# Substitutions in a minibinder for a flavodoxin-like protein

The target is a bacterial flavodoxin-like domain-containing protein.

Target sequence: MRALVVYETMWGNTGEIAKSIAEGIRTQQGVDDVQLVAAATAAEELPAKVDLLVVGGPTHAFSMSKASTRDSARQQGAPTVPERGIREWIDGLTTPPSPIMVATFDTRTVNPRLPGSAAKKAMKRLVGLGFRPAMKPESFGVHGYSGPIARGEVERAREWGAALTAT

Starting binder: SPLDDALAAAKAYKKNPKEKKKFLKGIEGYMGKDYADGFELIIEDGDAETSVELYIDYLEEEQRKARRR

Co-folded model of the target and the binder:
């Protein structure tokens, strides 16, 4: 089984969660390869042998990031601000020739609690493109915009990654 | 204030879905256009009921914080 993890990160927190998910997947029996790629550089055509796609990004303004919310992060001092996030990458994807399993995740603030989920919006678009959900969208907590990641969430992300391969 | 206006509009929308325009304008005034656009997508997806309650809870906490300063 081959997995591709595509992620967006500006403060590094979502990138660390993505790395932990990939590590969790790699621990599972029958996993041949796990690729970890930033959405800004990911190809519009998926590799031919991907069995599991994982897509994740921070929740911005109740949804996936867009150019204006990424500009706001730049103004707030985010160390990495991509020109393209997961929204743009997903919108450019081609329909797969056969169903590929997909899971989505996001990072969200633990306080305050706010509505909206980038993972839910990403999943809806990916299902509309013909991907099949592997699991429900998942959120991982961060403190404020810049972090740190909430206690236990890195380990929970590893566990969630491991669970993705268990049917 | 923009916060008080946003909270009043959110409570009105909870009672009457016809108040959608005022609700989104209140979000825009307090949090900006990106947040109003994001919430409009939540409404379009049919997820409004729980999301409006969370949003009202957030605004009430922000109002309490503002009164302590």
């Amino acid at each position: 089984m081959r997995a591709l993890v595509v992620y967006e990160t500006m403060w590094g927190n979502t990138g660390e969660i993505a790395k932990s998910i990939a590590e969790g997947i790699r621990t599972q029996q029958g996993v041949d390869d796990v690729q970890l790629v930033a959405a800004a550089t990911a190809a519009e055509e998926l590799p031919a042998k991907v069995d599991l796609l994982v897509v994740g990004g921070p929740t911005h303004a109740f949804s996936m990031s867009k150019a204006s919310t990424r500009d706001s992060a730049r103004q707030q001092g985010a160390p990495t601000v991509p020109e393209r996030g997961i929204r743009e990458w997903i919108d450019g994807l081609t329909t797969p020739p056969s169903p590929i399993m997909v899971a989505t995740f996001d990072t969200r603030t633990v306080n305050p609690r706010l509505p909206g989920s980038a993972a839910k919006k990403a999943m809806k678009r990916l299902v509309g493109l013909g991907f099949r959900p592997a699991m429900k969208p998942e959120s991982f907590g961060v403190h404020g915009y810049s972090g740190p990641i909430a206690r236990g969430e890195v380990e929970r992300a590893r566990e969630w990654g491991a669970a993705l391969t268990a049917t | 204030s923009p916060l008080d206006d946003a909270l009043a509009a959110a409570k009105a929308y909870k009672k009457n879905p016809k108040e959608k325009k005022k609700f989104l304008k209140g979000i825009e005034g307090y949090m900006g256009k990106d947040y109003a656009d994001g919430f409009e997508l939540i409404i379009e997806d049919g997820d409004a009921e729980t999301s409006v309650e969370l949003y009202i809870d957030y605004l009430e906490e922000e109002q309490r914080k503002a009164r302590r300063r």

All structures and changes in binding described here are computed, not measured.

## Step 1: aspartate 45 to asparagine

Each variant is built on the reference, the best design so far, initially the starting binder. Binder Asp45, in helix 3, forms salt bridges with target Lys121 and Lys124. Which is predicted to bind more tightly, the asparagine variant or the reference?

Result: The reference, by far. The variant has no reliable pose. Asparagine is similar in size but neutral, so the charge probably matters.

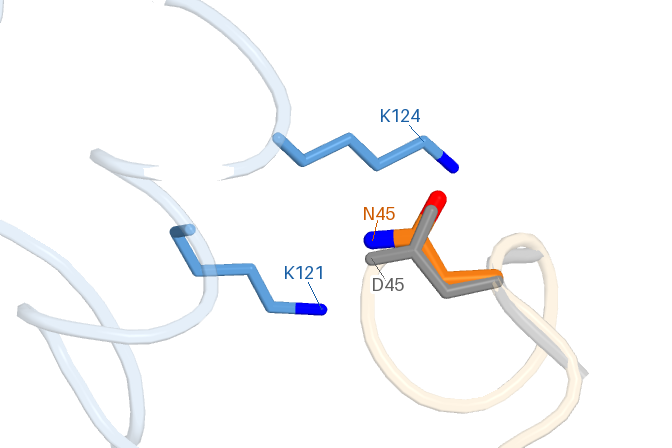
Aspartate 45 (gray) to asparagine (orange), overlaid on the reference pose, with target Lys121 and Lys124 (blue). Each close-up shows one of several predicted models, with close polar atoms joined by dashes; a bond that most other predictions lack is treated as absent in the text.

## Step 2: aspartate 34 to tryptophan, serine 51 to leucine

Binder Asp34, in helix 3, pairs with target Lys66, hydrogen-bonds to Ser68 and rests against Thr69. Ser51, in helix 4, grazes target Pro115. Do these substitutions carry a binding penalty?

Result: Yes, a large predicted penalty. No clear pose emerges. Losing aspartate's polar contacts may be responsible, but neither substitution is tested alone.

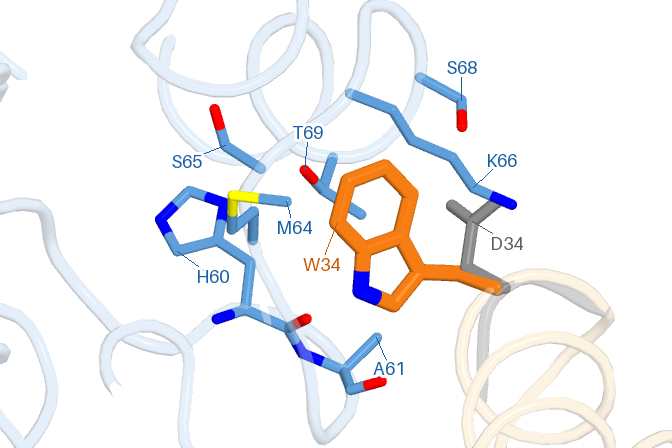
Aspartate 34 to tryptophan, overlaid on the reference pose, near target Lys66, Ser68 and Thr69.

## Step 3: isoleucine 42 to glutamine

Binder Ile42, in helix 3, lies against target Phe62 and Pro115. Is the glutamine variant a weaker or stronger partner?

Result: Weaker, the prediction says. Gln42 hydrogen-bonds to target Lys121, which also gains packing from binder Leu41 and a salt bridge from binder Asp47. These apparently cannot replace the lost hydrophobic contacts.

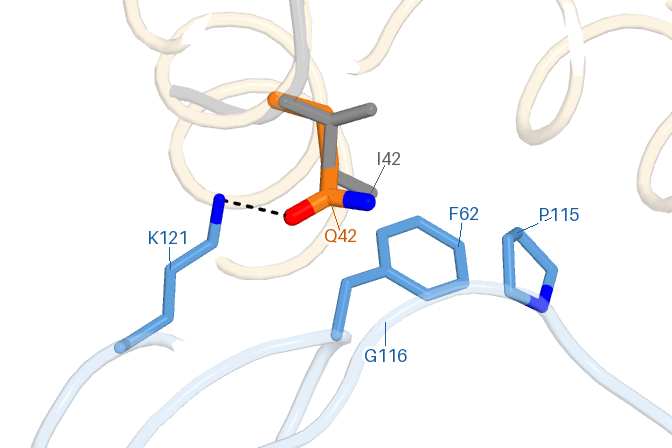
Isoleucine 42 to glutamine, with target Phe62, Pro115 and Lys121.

## Step 4: tyrosine 35 to leucine

Binder Tyr35, in helix 3, contacts target Ala61 and Phe62 and hydrogen-bonds to Tyr145. Does leucine make a worse binder?

Result: Yes, it is predicted to bind far worse. Its placement is uncertain. Leucine lacks both the ring and the hydroxyl, and either could matter.

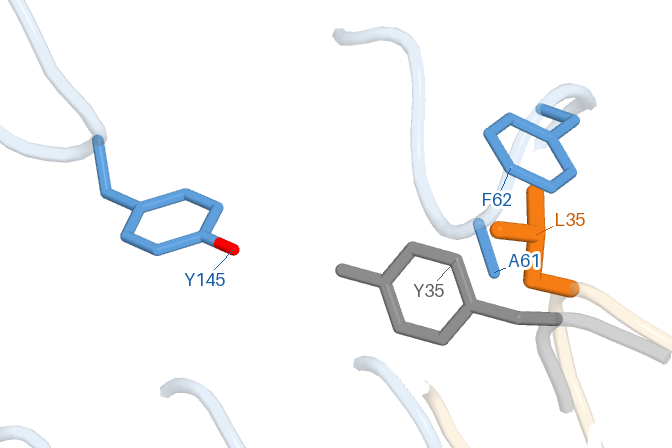
Tyrosine 35 to leucine, overlaid on the reference pose, with target Ala61, Phe62 and Tyr145.

## Step 5: methionine 31 to valine, tyrosine 35 to leucine

Binder Met31, in helix 2, shares target Phe62 with binder Tyr35. With both replaced, does the variant or the reference bind more tightly?

Result: The reference, by a wide predicted margin. The variant cannot be placed reliably. Leu35 is already damaging alone, so valine's effect is unknown.

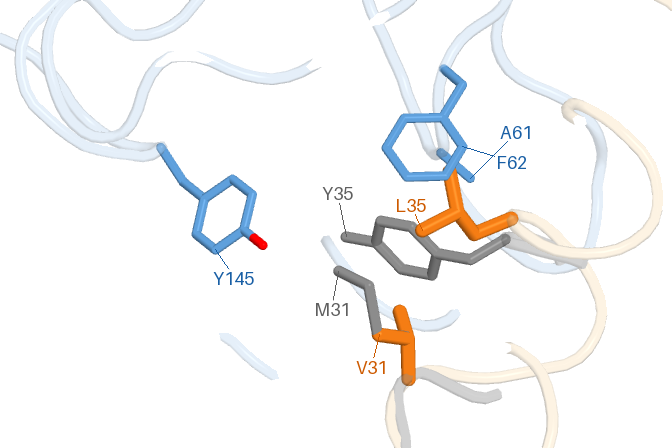
Tyrosine 35 to leucine and methionine 31 to valine, overlaid on the reference pose, with target Ala61, Phe62 and Tyr145.

## Step 6: methionine 31 to tyrosine, tyrosine 58 to isoleucine

Binder Met31 touches target Phe62, while Tyr58, in helix 4, leans on target Pro112 and Leu114. Is there a penalty for changing both?

Result: Yes, a heavy computed one. The pose is unresolved. Crowding at 31 or lost ring packing at 58 could explain it.

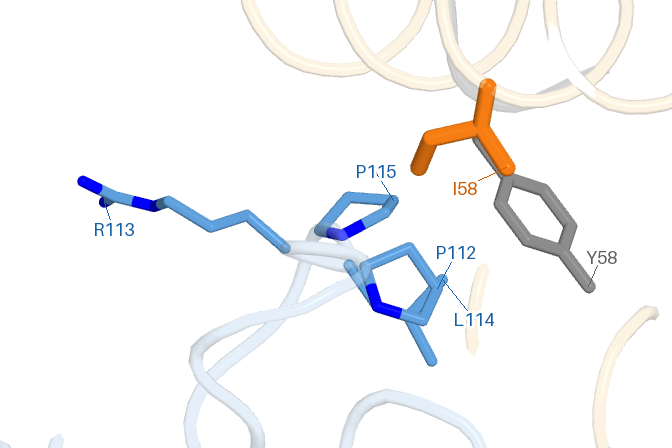
Tyrosine 58 to isoleucine, with target Pro112 through Pro115.

## Step 7: tyrosine 35 to isoleucine, isoleucine 42 to tryptophan

Binder Tyr35 and Ile42 both meet target Phe62. Does shrinking the first and enlarging the second give a weaker or stronger partner?

Result: Much weaker, as modelled. No dependable complex emerges. The missing ring, tryptophan's bulk or both may be responsible.

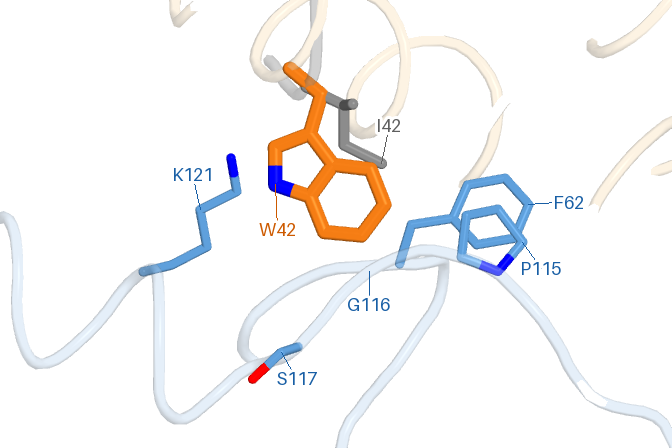
Isoleucine 42 to tryptophan, overlaid on the reference pose, near target Phe62, Pro115 and Lys121.

## Step 8: tyrosine 35 to methionine, leucine 54 to lysine

Binder Tyr35 sits against target Ala61 and Phe62, and Leu54, in helix 4, against target Pro115. Is the binder worse after these substitutions?

Result: Yes, predicted binding is far worse. The pose is in doubt. Removing a ring and putting charge beside a nonpolar proline could each be costly.

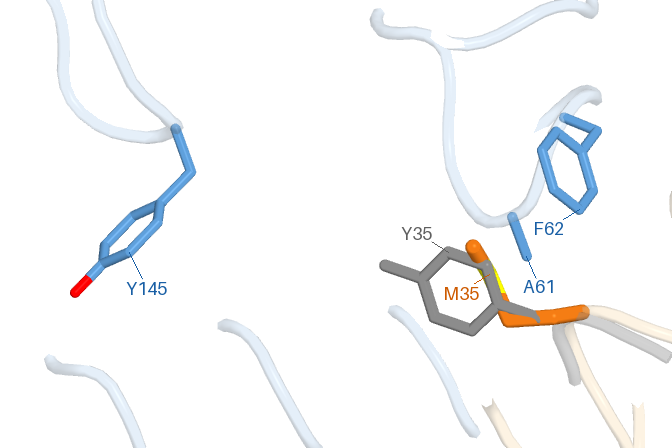
Tyrosine 35 to methionine, with target Ala61, Phe62 and Tyr145.

## Step 9: threonine 50 to glutamate, leucine 54 to isoleucine

In binder helix 4, Thr50 makes no lasting target contact, and Leu54 touches target Pro115. Which binds more tightly, this variant or the reference?

Result: The variant is predicted to, and it becomes the reference. Glu50 forms a salt bridge with target Arg113, and Ile54 lies along Arg113, Leu114 and Pro115. Charge pairing, broader packing on this loop or both may help.

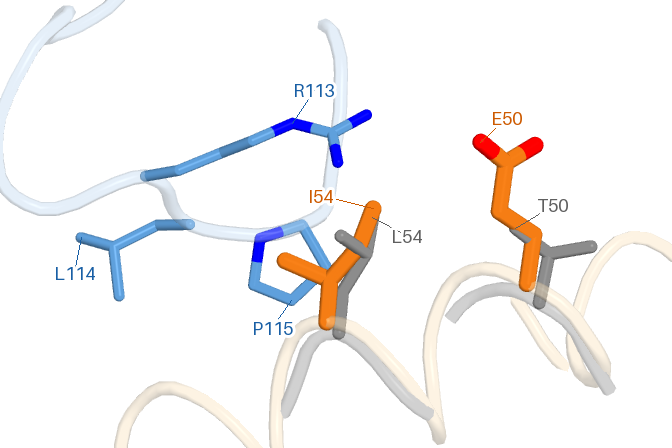
Leucine 54 to isoleucine and threonine 50 to glutamate, with target Arg113, Leu114 and Pro115.

## Step 10: tyrosine 35 to tryptophan, isoleucine 42 to methionine

In the new reference, binder Tyr35 contacts target Ala61 and Phe62, while Ile42 only brushes target Phe62, Pro115, Gly116 and Lys121. Is this variant a weaker or stronger partner?

Result: Far weaker, by prediction. The binder shifts: Trp35 additionally reaches target Leu114, and Met42 meets target Ala61 and Thr69. Binder Phe39 loses target Pro115, and Glu50 loses its salt bridge, suggesting that the substitutions disturb the wider fit.

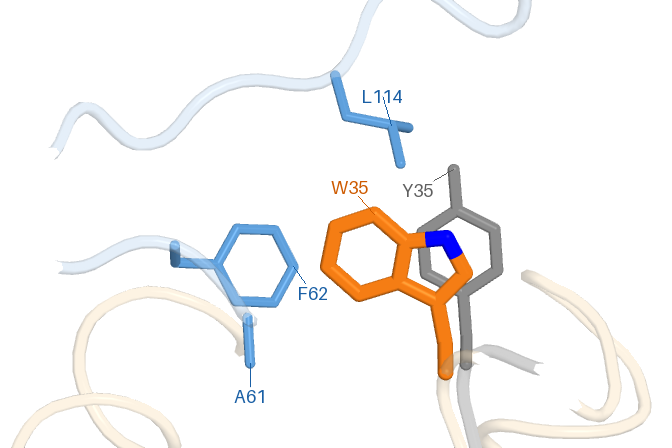
Tyrosine 35 to tryptophan, with the reference binder overlaid on the new pose, near target Ala61, Phe62 and Leu114.

## Step 11: aspartate 34 to proline, isoleucine 54 to histidine

Binder Asp34 engages target Lys66, Ser68 and Thr69, and Ile54 lines target Arg113 through Pro115. Does replacing them cost any binding?

Result: Yes, the expected cost is large. No trustworthy pose is found. Proline removes a charge and may distort helix 3, while histidine may fit the loop poorly.

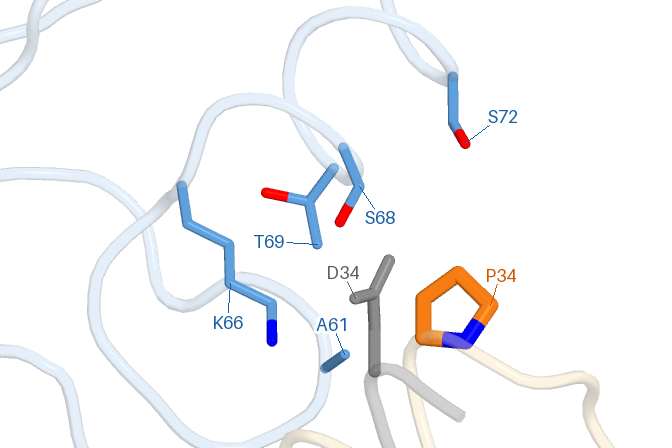
Aspartate 34 to proline, near target Lys66, Ser68 and Thr69.

## Step 12: aspartate 37 to tyrosine

Binder Asp37, in helix 3, forms a second salt bridge with target Lys66. Is the binder worse with tyrosine here?

Result: Yes, modelled binding is much worse. The binder's position is unclear. Lys66 seems to favor a second acidic partner, though tyrosine's bulk may also interfere.

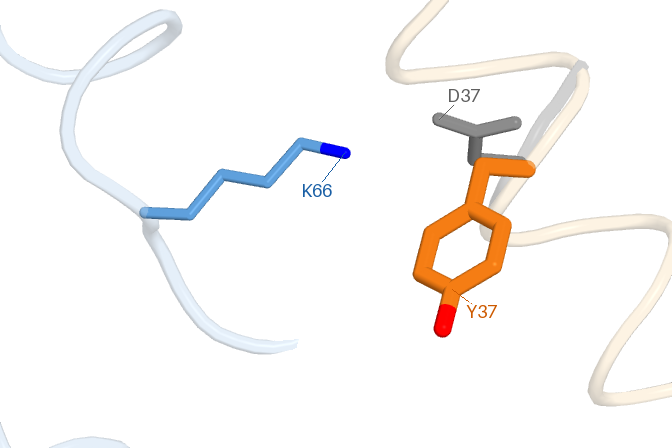
Aspartate 37 to tyrosine, overlaid on the reference pose, with target Lys66.

## Step 13: aspartate 34 to proline, aspartate 45 to isoleucine

Binder Asp34 pairs with target Lys66, and Asp45 with target Lys121 and Lys124. Compare variant and reference: which binds more tightly?

Result: The prediction strongly favors the reference. The variant lacks a convincing pose, plausibly because helix 3 loses two charged anchors.

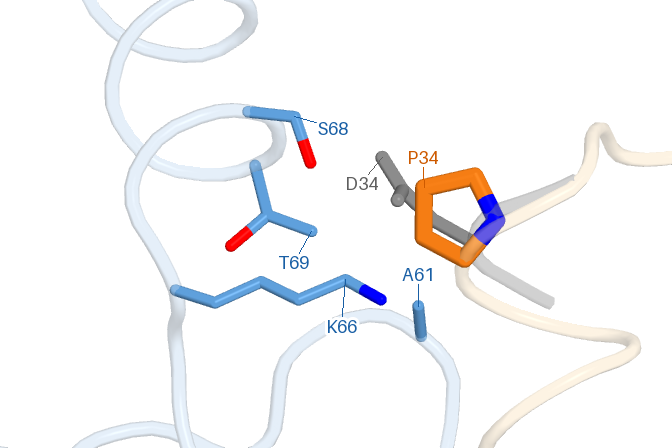
Aspartate 34 to proline, overlaid on the reference pose, near target Lys66, Ser68 and Thr69.

## Step 14: aspartate 45 to asparagine

Binder Asp45 still bridges target Lys121 and Lys124. With Glu50 and Ile54 now in the binder, is there any penalty from asparagine?

Result: Yes, again a large predicted one. The pose is unreliable, so the helix 4 changes apparently cannot compensate for this charge.

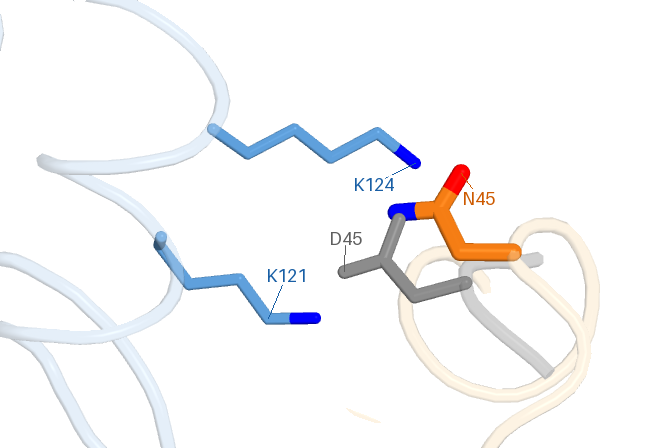
Aspartate 45 to asparagine, overlaid on the reference pose, with target Lys121 and Lys124.

## Step 15: glycine 38 to isoleucine, aspartate 45 to tryptophan

Binder Gly38, in helix 3, skims target Ala61 and Phe62, while Asp45 holds the two target lysines. Do these larger residues make a weaker or stronger partner?

Result: Much weaker, as computed. No binding arrangement stands out. Losing Asp45's charge could suffice, leaving isoleucine's role open.

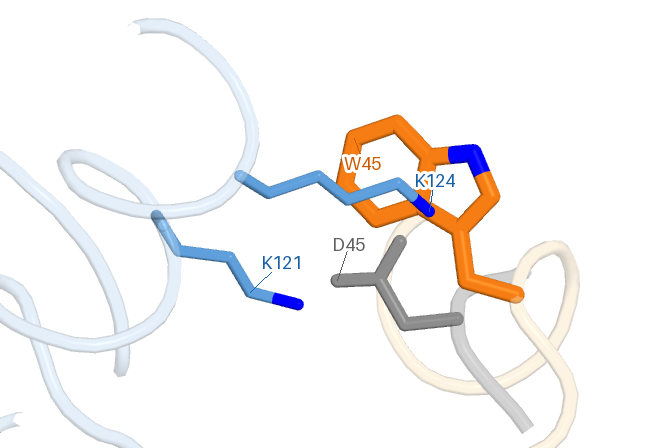
Aspartate 45 to tryptophan, overlaid on the reference pose, with target Lys121 and Lys124.

## Step 16: leucine 41 to glutamate

Binder Leu41, in helix 3, has a backbone hydrogen bond with target Lys121. Does glutamate make the binder worse?

Result: No, it is predicted to bind better and becomes the reference. Glu41 forms a salt bridge with target Arg87, hydrogen-bonds to Ser63 and rests against Lys121. Binder Tyr55 gains packing against target Pro115, while Asp45 loses its salt bridge to target Lys124. The gains apparently outweigh that loss.

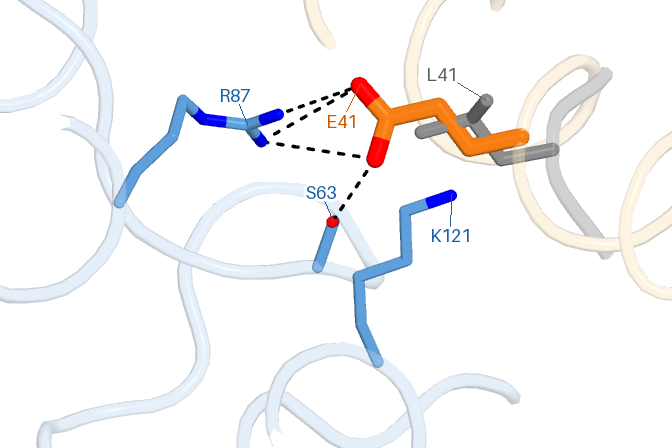
Leucine 41 to glutamate, with target Ser63, Arg87 and Lys121.

## Step 17: tyrosine 35 to isoleucine

Binder Tyr35 still contacts target Ala61 and Phe62. Which binds more tightly, the isoleucine variant or the reference?

Result: The reference, according to the prediction. Ile35 touches the same two residues, so the contacts alone do not explain the loss. A flat ring may cover them better.

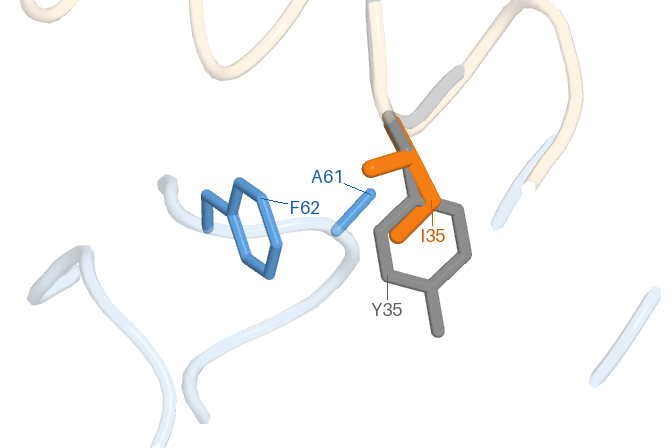
Tyrosine 35 to isoleucine, with target Ala61 and Phe62.

## The design with Glu41, Glu50 and Ile54

The best design overall comes from step 16 and is predicted to bind far better than the start.

Final binder: SPLDDALAAAKAYKKNPKEKKKFLKGIEGYMGKDYADGFEEIIEDGDAEESVEIYIDYLEEEQRKARRR

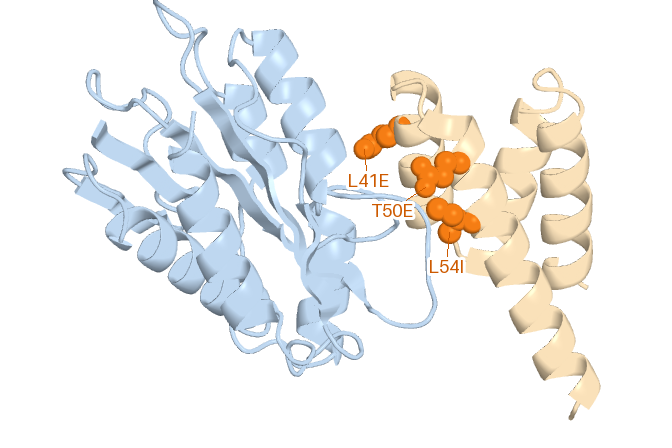
The final complex, with the target pale blue, the binder pale orange and the substituted side chains as orange spheres.

## What this target wants from a binder

The predictions favor acidic side chains facing the target's basic ones: binder Asp34 and Asp37 at target Lys66, Glu41 at Arg87, Asp45 at Lys121, and Glu50 at Arg113. Single substitutions support this at 37, 41 and 45, whereas Glu50 is tested only alongside Ile54.

They also favor hydrophobic and aromatic packing on two target loops. Binder Met31, Tyr35, Phe39 and Tyr55 surround target Phe62, while binder Phe39, Ile54, Tyr55 and Tyr58 line target Pro112 through Pro115.

The predictions argue against neutralizing Asp45, putting tyrosine at 37, trading Tyr35 for an aliphatic residue, or replacing Ile42 with polar glutamine, even though that last change adds contacts elsewhere.